# Mutations at the interface of a minibinder and a CesT family chaperone

The binder covers a surface of the target formed by a β-sheet, an adjoining helix with several acidic side chains, and a loop bearing an arginine. The target is a Tir chaperone (CesT) family protein from Aureimonas, possibly a single domain of it, and the binder is an 86-residue miniprotein. All structures and binding outcomes here are computed predictions, with no assay behind them.

Target sequence: MTLSTASRDTIAAFAAQLGLPLPASPDGSYSFAFRQSGLVTFTAAEGSERVVMSLARNVQLGDAGEERLLQMAGPDPTTGQFLHTGVTRDGSALLAVSLDEGFDLPTVESGLQRLLAAGRALG

Starting binder sequence: MLKVEFENISKEDKEIFKDFIKELEEDEEELEEEEDEEKIIKILKKWLRKGQKLFKKLPDNVRIWISFIRPGGPLANVIIKFDPKN

Structure prediction before any mutation:
């Protein structure tokens, strides 16, 4: 499964703004590690027409953390942007937003802000 | 409405989830009209924990989404994602 050329170009612009290289992972995703925030990953979804932007937090979820994670899922009351929540293979918190085809750099920046805010709310 | 999606999963591995999916479908019937947030969270935590346990056994490129979306009530727009990493 691969990202479209347009999606890759926009992700590359995002990486360039941050002064980061753009190495692809073997599965075709692009990942960016942030020391305090965690791992941000862009992944092609459902026929390459959507891109999932996710944040994996390096925090252990306790019972209360699982509840907060589940309660965060859904549309943002202000923006309407849908937040997906979940877990990684290791059981770390996972937060994600879907970027519609044709997304631009401001959309990526807004999605990142959403993920970072949700990540901070987890603790 | 309950929806379970898989990416990059083999037929054999998908079969491992058959009983889990049936449990989700049965739980959906209980959740359809449930208004008690504590009861809803208990069921969803079960989904998260059981799903993660099965997910740990899968290859590094498999992704799973469980969505439970209903018109109203507490936790009406839940999406649980199982992602290999990165």
């Amino acid at each position: 499964m691969t990202l479209s050329t347009a999606s890759r170009d926009t992700i590359a612009a995002f990486a360039a703004q941050l002064g980061l290289p753009l190495p692809a992972s073997p599965d075709g995703s692009y990942s960016f590690a942030f020391r305090q925030s965690g791992l941000v990953t862009f992944t092609a979804a459902e026929g390459s027409e959507r891109v999932v932007m996710s944040l994996a937090r390096n925090v252990q979820l306790g019972d209360a953390g699982e509840e907060r994670l589940l309660q965060m899922a859904g549309p943002d009351p202000t923006t309407g942007q849908f937040l997906h929540t979940g877990v990684t293979r290791d059981g770390s918190a996972l937060l994600a937003v879907s970027l519609d085809e044709g997304f631009d750099l401001p959309t990526v920046e807004s999605g990142l802000q959403r993920l970072l805010a949700a990540g901070r709310a987890l603790g | 409405m309950l929806k379970v999606e898989f990416e990059n999963i083999s037929k054999e591995d998908k079969e491992i989830f058959k009983d889990f999916i049936k449990e989700l479908e049965e739980d959906e019937e209980e959740l359809e009209e449930e208004e008690d947030e504590e009861k809803i969270i208990k069921i969803l935590k079960k989904w998260l924990r059981k799903g993660q346990k099965l997910f740990k056994k899968l290859p590094d490129n498999v992704r799973i989404w469980i969505s439970f979306i209903r018109p109203g009530g507490p936790l009406a727009n839940v999406i649980i994602k199982f992602d290999p990493k990165n």

At the start, the binder's helix 2 runs from the target's helix (Asp63 to Gln71) toward the target's loop at Arg89. The binder's strand 3 pairs with the target's backbone at Thr85 and Val87. Each design is made from the best one so far, called the parent, and is compared with it.

## The face of helix 2

In the first design, Gln52Tyr and Lys56Leu are predicted to make the binder bind much worse. In the parent, Gln52 rests on the target's Val87 and hydrogen-bonds to the Arg89 backbone, while Lys56 lies against Arg89. The variant yields no reliable bound structure, so its contacts cannot show which mutation is responsible.

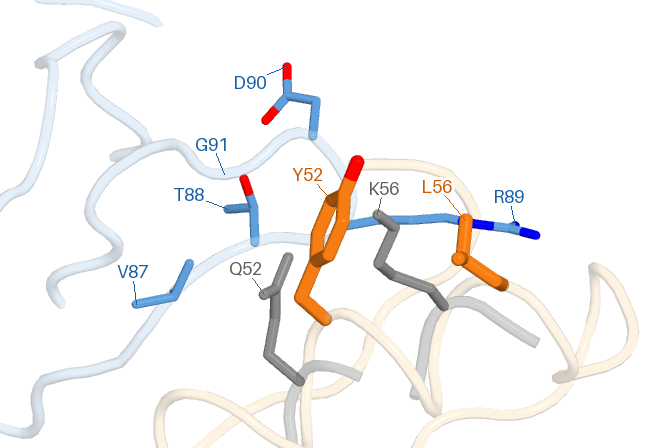
Gln52Tyr and Lys56Leu near the target's Val87 and Arg89, with old side chains gray, new ones orange and target residues blue. Each close-up shows one of several predicted models, with close polar atoms joined by dashes; only those that persist from model to model count as bonds in the text.

Against the target, the Ile41Thr and Arg49Ile variant is predicted to perform far worse than the parent. Ile41 ordinarily contacts the target's Glu67 and Gln71, and Arg49 forms salt bridges with its Asp63 and Glu66. The variant's placement is again uncertain. Losing both nonpolar bulk and a complementary charge could plausibly loosen helix 2.

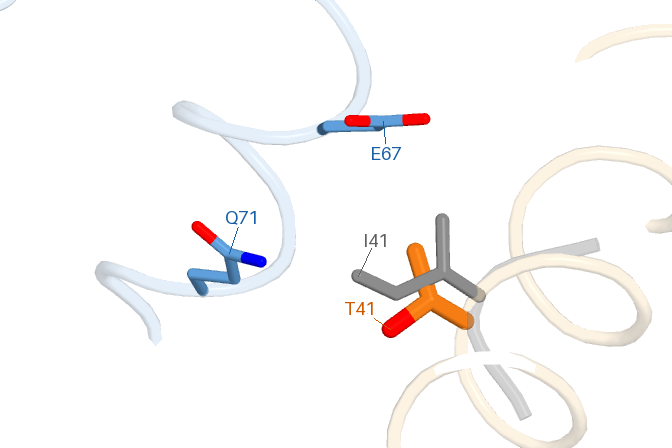
Ile41Thr beside the target's Glu67 and Gln71.

Lys45Arg seems inconsequential for predicted binding. The lysine forms salt bridges with the target's Asp63 and Glu67. Arginine keeps these, adds one to Glu66 and reaches Leu70, without a net benefit. Either long, positive side chain appears to suit this acidic patch, and the starting design remains the parent.

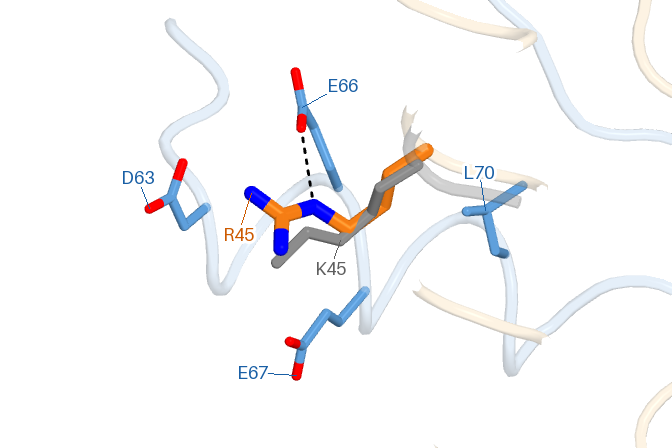
Lys45Arg with the target's Asp63, Glu66, Glu67 and Leu70.

## Strand 3 and the neighboring helix

Asn77Trp with Lys81Ala, compared with the parent, is predicted to enhance affinity. Tryptophan keeps the asparagine's contacts with the target's Pro75 and Phe82 and extends to Gly74. Ala81 gives up the lysine's contact with the target's Leu94 but retains the backbone pairing. Elsewhere, the binder's Trp65 and Asn86 gain contacts with the target's Ala96 and Thr88, respectively. Broader aromatic packing, removal of a charge from nonpolar surroundings, or both may account for the gain. Both mutations are carried forward.

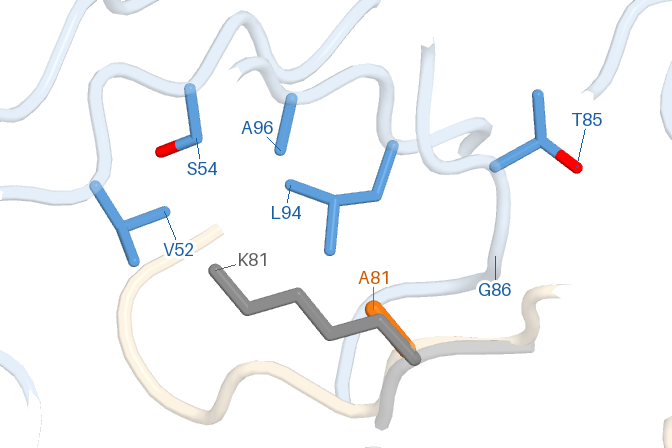
Lys81Ala among the target's Val52, Thr85, Gly86, Leu94 and Ala96.

If the binder takes on Ile80Lys and Phe82Tyr, its predicted engagement with the target is impaired. The parent's Ile80 and Phe82 sit on the target's Leu70 and Val87, respectively. In the variant the binder shifts: Lys80 lies against the target's Leu94, and Tyr82 only grazes its Thr41 and Arg89. The added polarity may be poorly suited to the original hydrophobic partners.

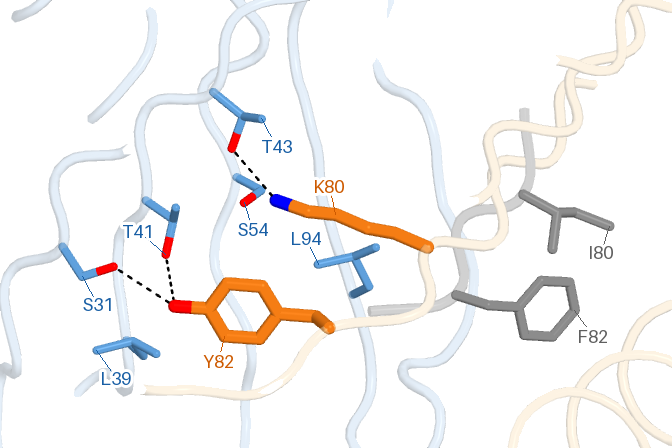
Ile80Lys and Phe82Tyr near the target's Thr41, Ser54 and Leu94, with the old binder laid onto the new pose.

Lys45Asn makes the binder bind worse in the prediction. The short, neutral asparagine loses the salt bridges to the target's Asp63 and Glu67 and scarcely reaches Glu66 and Leu70. Together with the tolerance of arginine, this suggests that position 45 needs reach, positive charge or both.

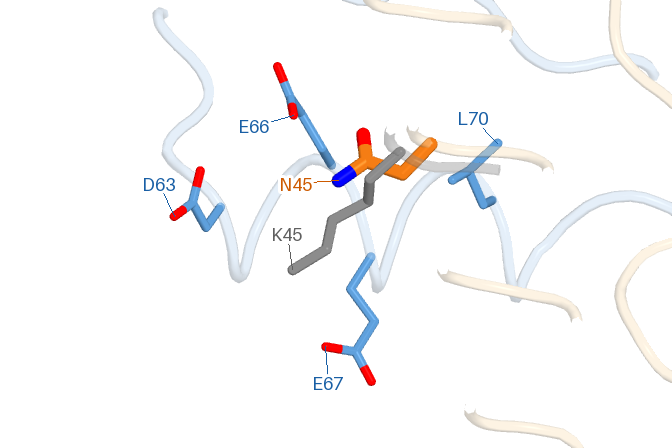
Lys45Asn with the target's Asp63, Glu66, Glu67 and Leu70.

The Leu44Val and Asp60His variant is expected to perform worse than the parent. Val44 still touches the target's Leu70, although the binder's Ile80 no longer does. His60 lies against the target's Arg89 without the aspartate's salt bridge. Either poorer packing around Leu70 or the altered loop contact could be responsible.

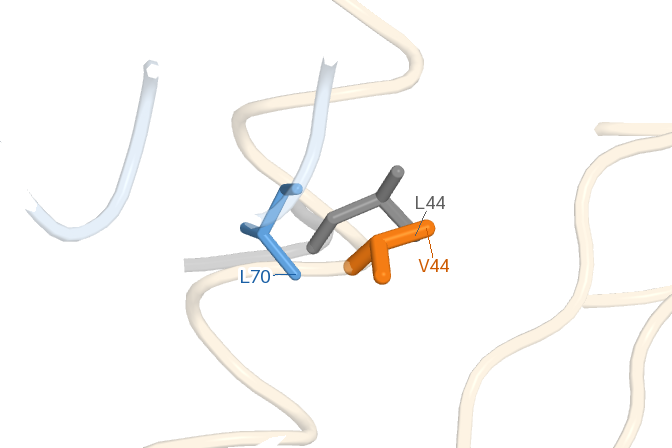
Leu44Val beside the target's Leu70.

Lys45Tyr and Lys56Tyr, placed together in the parent, appear strongly unfavorable to predicted binding. Tyr45 hydrogen-bonds to the target's Asp63 and Glu66 but cannot form salt bridges. Tyr56 keeps a backbone hydrogen bond to the target's Arg89 while losing the lysine's packing there. The result is consistent with a need for charge at position 45, though the mutation at 56 may contribute.

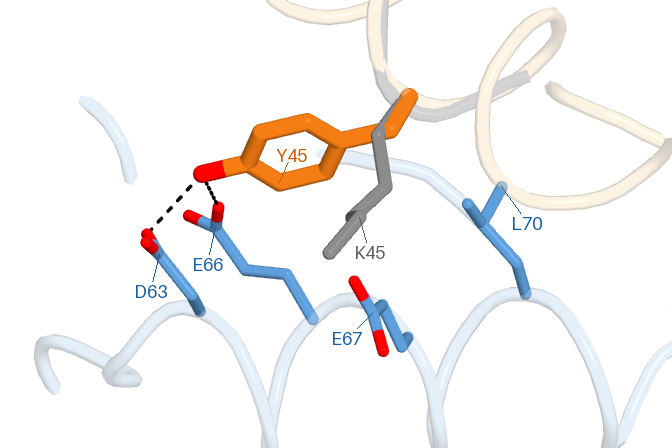
Lys45Tyr facing the target's Asp63, Glu66, Glu67 and Leu70.

## Strand 1, the loops and the sheet

Glu7Asn with Asp60Asn is predicted to preserve affinity. The parent's Glu7 contacts the target's Ala45 and Glu46 and hydrogen-bonds to the Glu46 backbone, whereas Asn7 makes only marginal contact. Asn60 replaces the salt bridge to the target's Arg89 with a hydrogen bond. Neither acidic side chain seems essential, and the parent is retained.

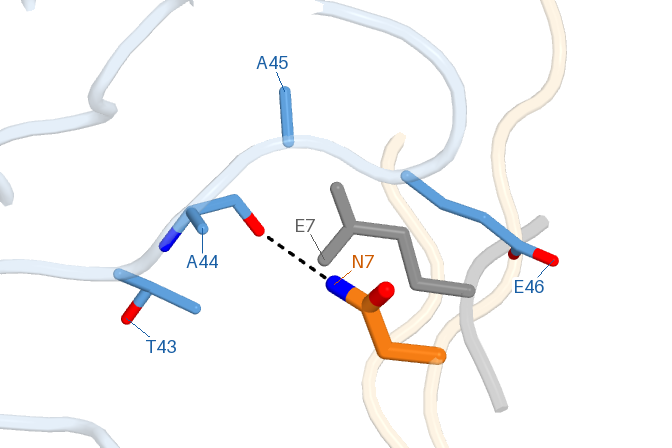
Glu7Asn beside the target's Ala44, Ala45 and Glu46.

With Ile80Glu, the binder's engagement with the target is expected to be impaired. Like lysine before it, glutamate leaves the target's Leu70 for Leu94 as the binder shifts, and the hydrogen bond from the binder's Glu37 to the target's Gln71 is lost. This single mutation implicates position 80 directly. Since both charges accompany the same move, the loss of a nonpolar side chain is the likely cause.

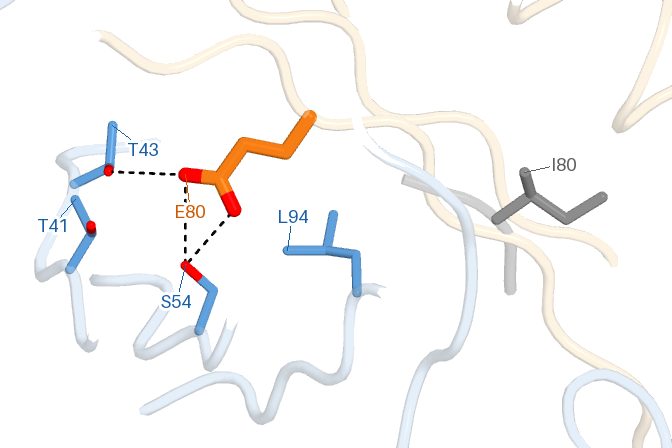
Ile80Glu near the target's Thr41, Thr43, Ser54 and Leu94, with the old binder laid onto the new pose.

Glu7Asp and Leu58Val leave the binder's predicted binding essentially unchanged. The shorter Asp7 largely withdraws from the target's Ala45 and Glu46, again suggesting that these contacts add little. Position 58 hydrogen-bonds to the target's Arg89 through its backbone, which valine does as readily as leucine. Neither mutation is kept.

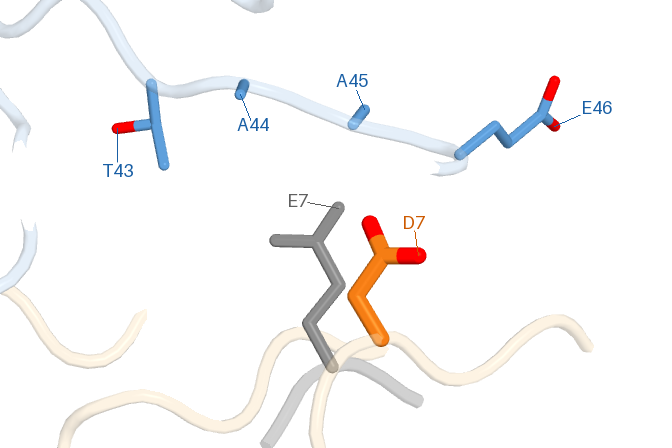
Glu7Asp beside the target's Ala45 and Glu46.

Against the target, the Glu7Ser and Asp83Arg variant is predicted to perform worse than the parent. Ser7 only brushes the target's Glu46. Asp83 pairs with the backbone of the target's Val87 and Arg89 and contacts Leu94, whereas Arg83 loses the pairing and makes only glancing contacts. Because other short residues are tolerated at position 7, Asp83Arg is the likelier cause, although it is not tested alone.

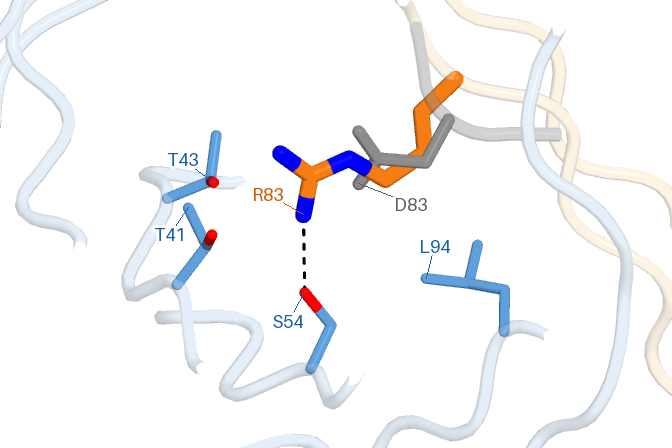
Asp83Arg near the target's Thr41, Thr43, Ser54 and Leu94.

Lys57Glu appears to make no real difference to predicted binding. The lysine is at the fringe of the target's Arg89, and the glutamate has no consistent partner. Reversing a charge probably matters little this far toward the rim, and the parent stands.

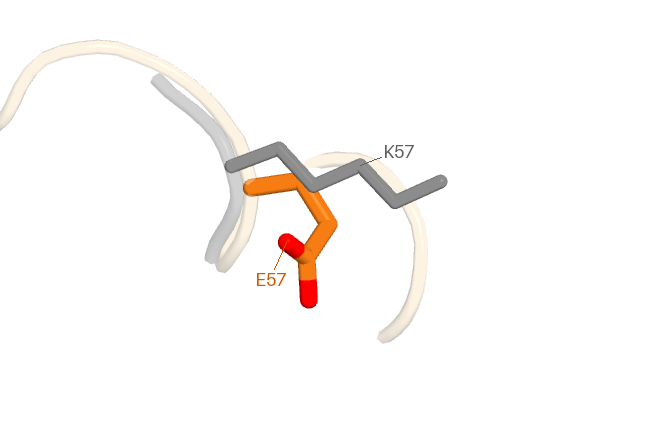
Lys57Glu, with no target residue near enough to be drawn.

Gln52Glu with Pro84Glu, compared with the parent, is predicted to reduce affinity sharply. Glu84 forms a salt bridge with the target's Arg89, which the proline hardly touches. Glu52 stays on the target's Val87 but loses the hydrogen bond to the Arg89 backbone, perhaps because a carboxylate cannot donate one as an amide can. Removing the proline may also loosen the binder's loop. The new salt bridge does not compensate.

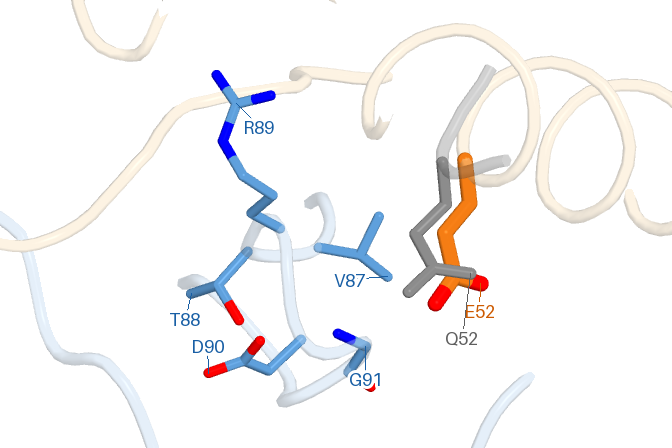
Gln52Glu beside the target's Val87, Thr88 and Arg89.

If the binder takes on Trp65Phe and Leu75Met, its predicted engagement is preserved. The tryptophan covers the target's Val52, His84 and Ala96, while the smaller phenylalanine only skims His84. Met75 keeps the leucine's contact with the target's Gln71 and adds Leu70. The changes may offset each other or may both be minor, and neither enters the parent here.

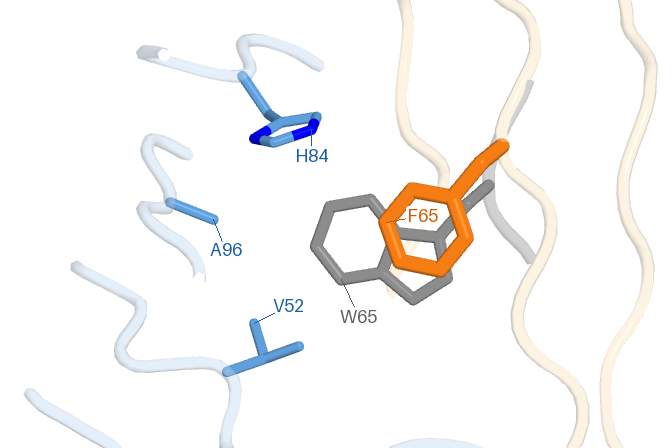
Trp65Phe with the target's Val52, His84 and Ala96.

## The target's arginine loop, strand edge and helix

Phe55Tyr is predicted to make the binder bind much better. Both rings lie against the target's Arg89, and Tyr55 adds a hydrogen bond to it through the binder's backbone. The binder's Gln52 and Arg63 also gain hydrogen bonds to the target's backbone, at Thr88 and Ala44 respectively. The binder may settle more closely onto the loop, but the contacts show no direct role for the new hydroxyl and do not fully explain so large a gain. This design becomes the parent.

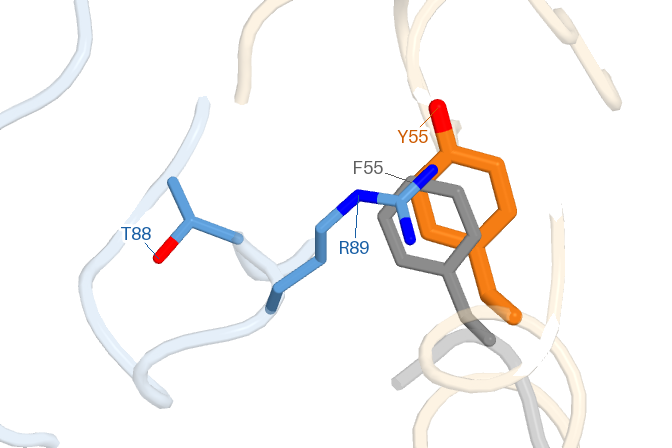
Phe55Tyr beside the target's Thr88 and Arg89.

The Leu75Met and Ile79His variant is predicted to perform better than the parent. Met75 again extends the contact from the target's Gln71 to Leu70. His79 retains the isoleucine's packing on the target's Phe82 and His84, keeps a backbone hydrogen bond to Thr85, and adds a hydrogen bond to His84. A polar ring may suit this partly polar spot, but the methionine, previously tested only alongside Trp65Phe, could share the credit. Both mutations are carried forward.

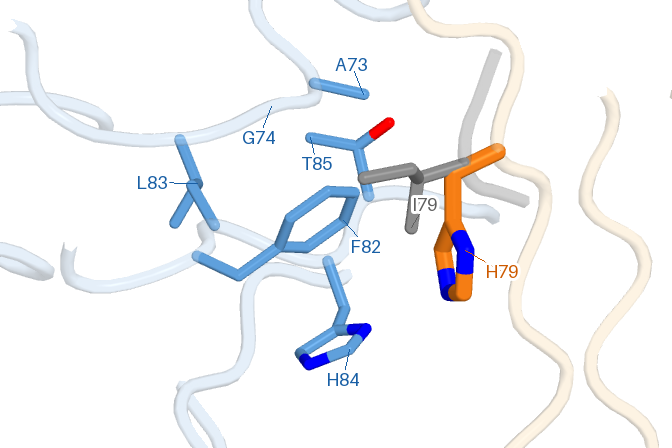
Ile79His with the target's Phe82, His84 and Thr85.

Ile41Leu with Ile80Arg seems strongly unfavorable to predicted binding. Leu41 keeps the contacts with the target's Glu67 and Gln71 and adds Leu70. Arg80 moves from the target's Leu70 to Leu94, the binder shifts, and its Met75 leaves the target's helix. The same move follows every charged residue tried at position 80, which points toward the arginine, though an effect of Leu41 cannot be excluded.

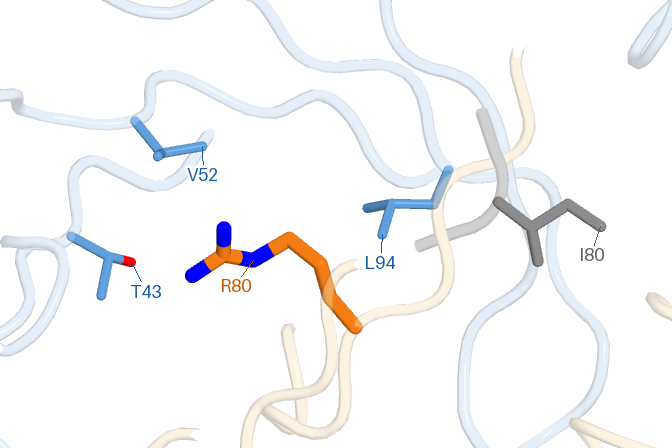
Ile80Arg near the target's Thr43, Val52 and Leu94, with the old binder laid onto the new pose.

Arg49His with Tyr55Asp, compared with the parent, is predicted to reduce affinity greatly. His49 contacts and hydrogen-bonds to the target's Glu66, but the arginine's salt bridges to Asp63 and Glu66 are gone. Asp55 keeps its contacts with the target's Arg89 and adds a salt bridge. That gain apparently fails to offset the loss of the charge at 49, the ring at 55, or both.

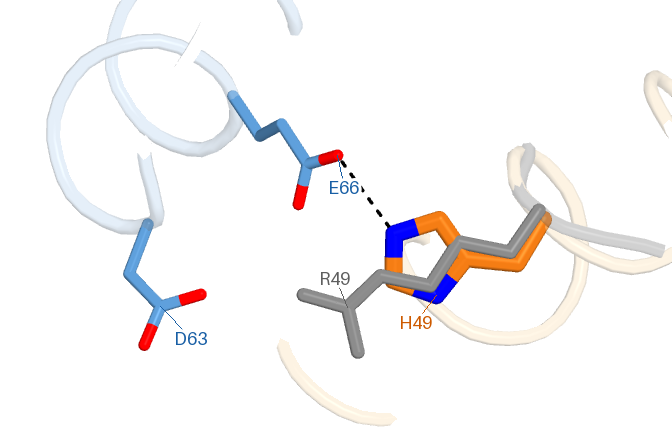
Arg49His facing the target's Asp63 and Glu66.

## The resulting interface

The best design combines Phe55Tyr, Leu75Met, Asn77Trp, Ile79His and Lys81Ala. It is predicted to bind far better than the starting design, and its interface is modelled with confidence.

Final binder sequence: MLKVEFENISKEDKEIFKDFIKELEEDEEELEEEEDEEKIIKILKKWLRKGQKLYKKLPDNVRIWISFIRPGGPMAWVHIAFDPKN

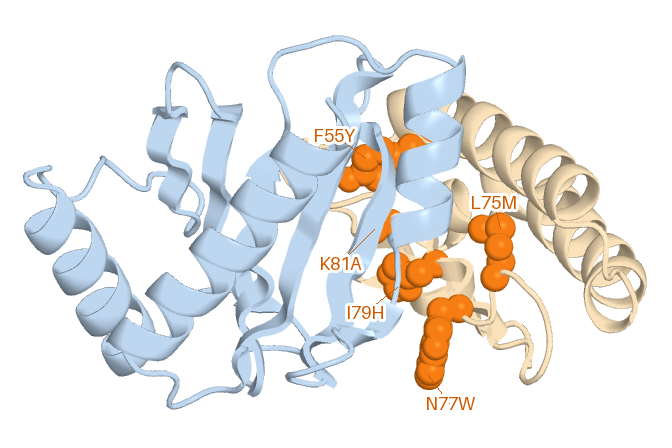
The final complex, with the target pale blue, the binder pale orange and the side chains that differ from the start as orange spheres.

The predictions favor long, positive side chains on helix 2 opposite the target's Asp63, Glu66 and Glu67: lysine or arginine at binder position 45 and, on the evidence of paired mutations, arginine at 49. At the target's Arg89 loop they favor tyrosine at 55, the only single mutation with a predicted gain, and keeping Gln52 and Lys56.

Along the target's strand edge, the predictions favor intact backbone pairing and a nonpolar Ile80 on the target's Leu70, supported by the binder's Leu44 and Phe82. They also favor Trp77 over the target's Pro75 and Phe82 together with a small Ala81, and His79 against the target's His84 together with Met75, each pair being established only as a pair.

Binder positions 7, 57 and 58 tolerate the changes seen in the designs that match their parent. The changes to avoid are a charge at 80, neutral replacements at 45 or 49, and probably arginine at 83. New salt bridges to the target's Arg89 do not rescue predicted binding when they come at the expense of established contacts.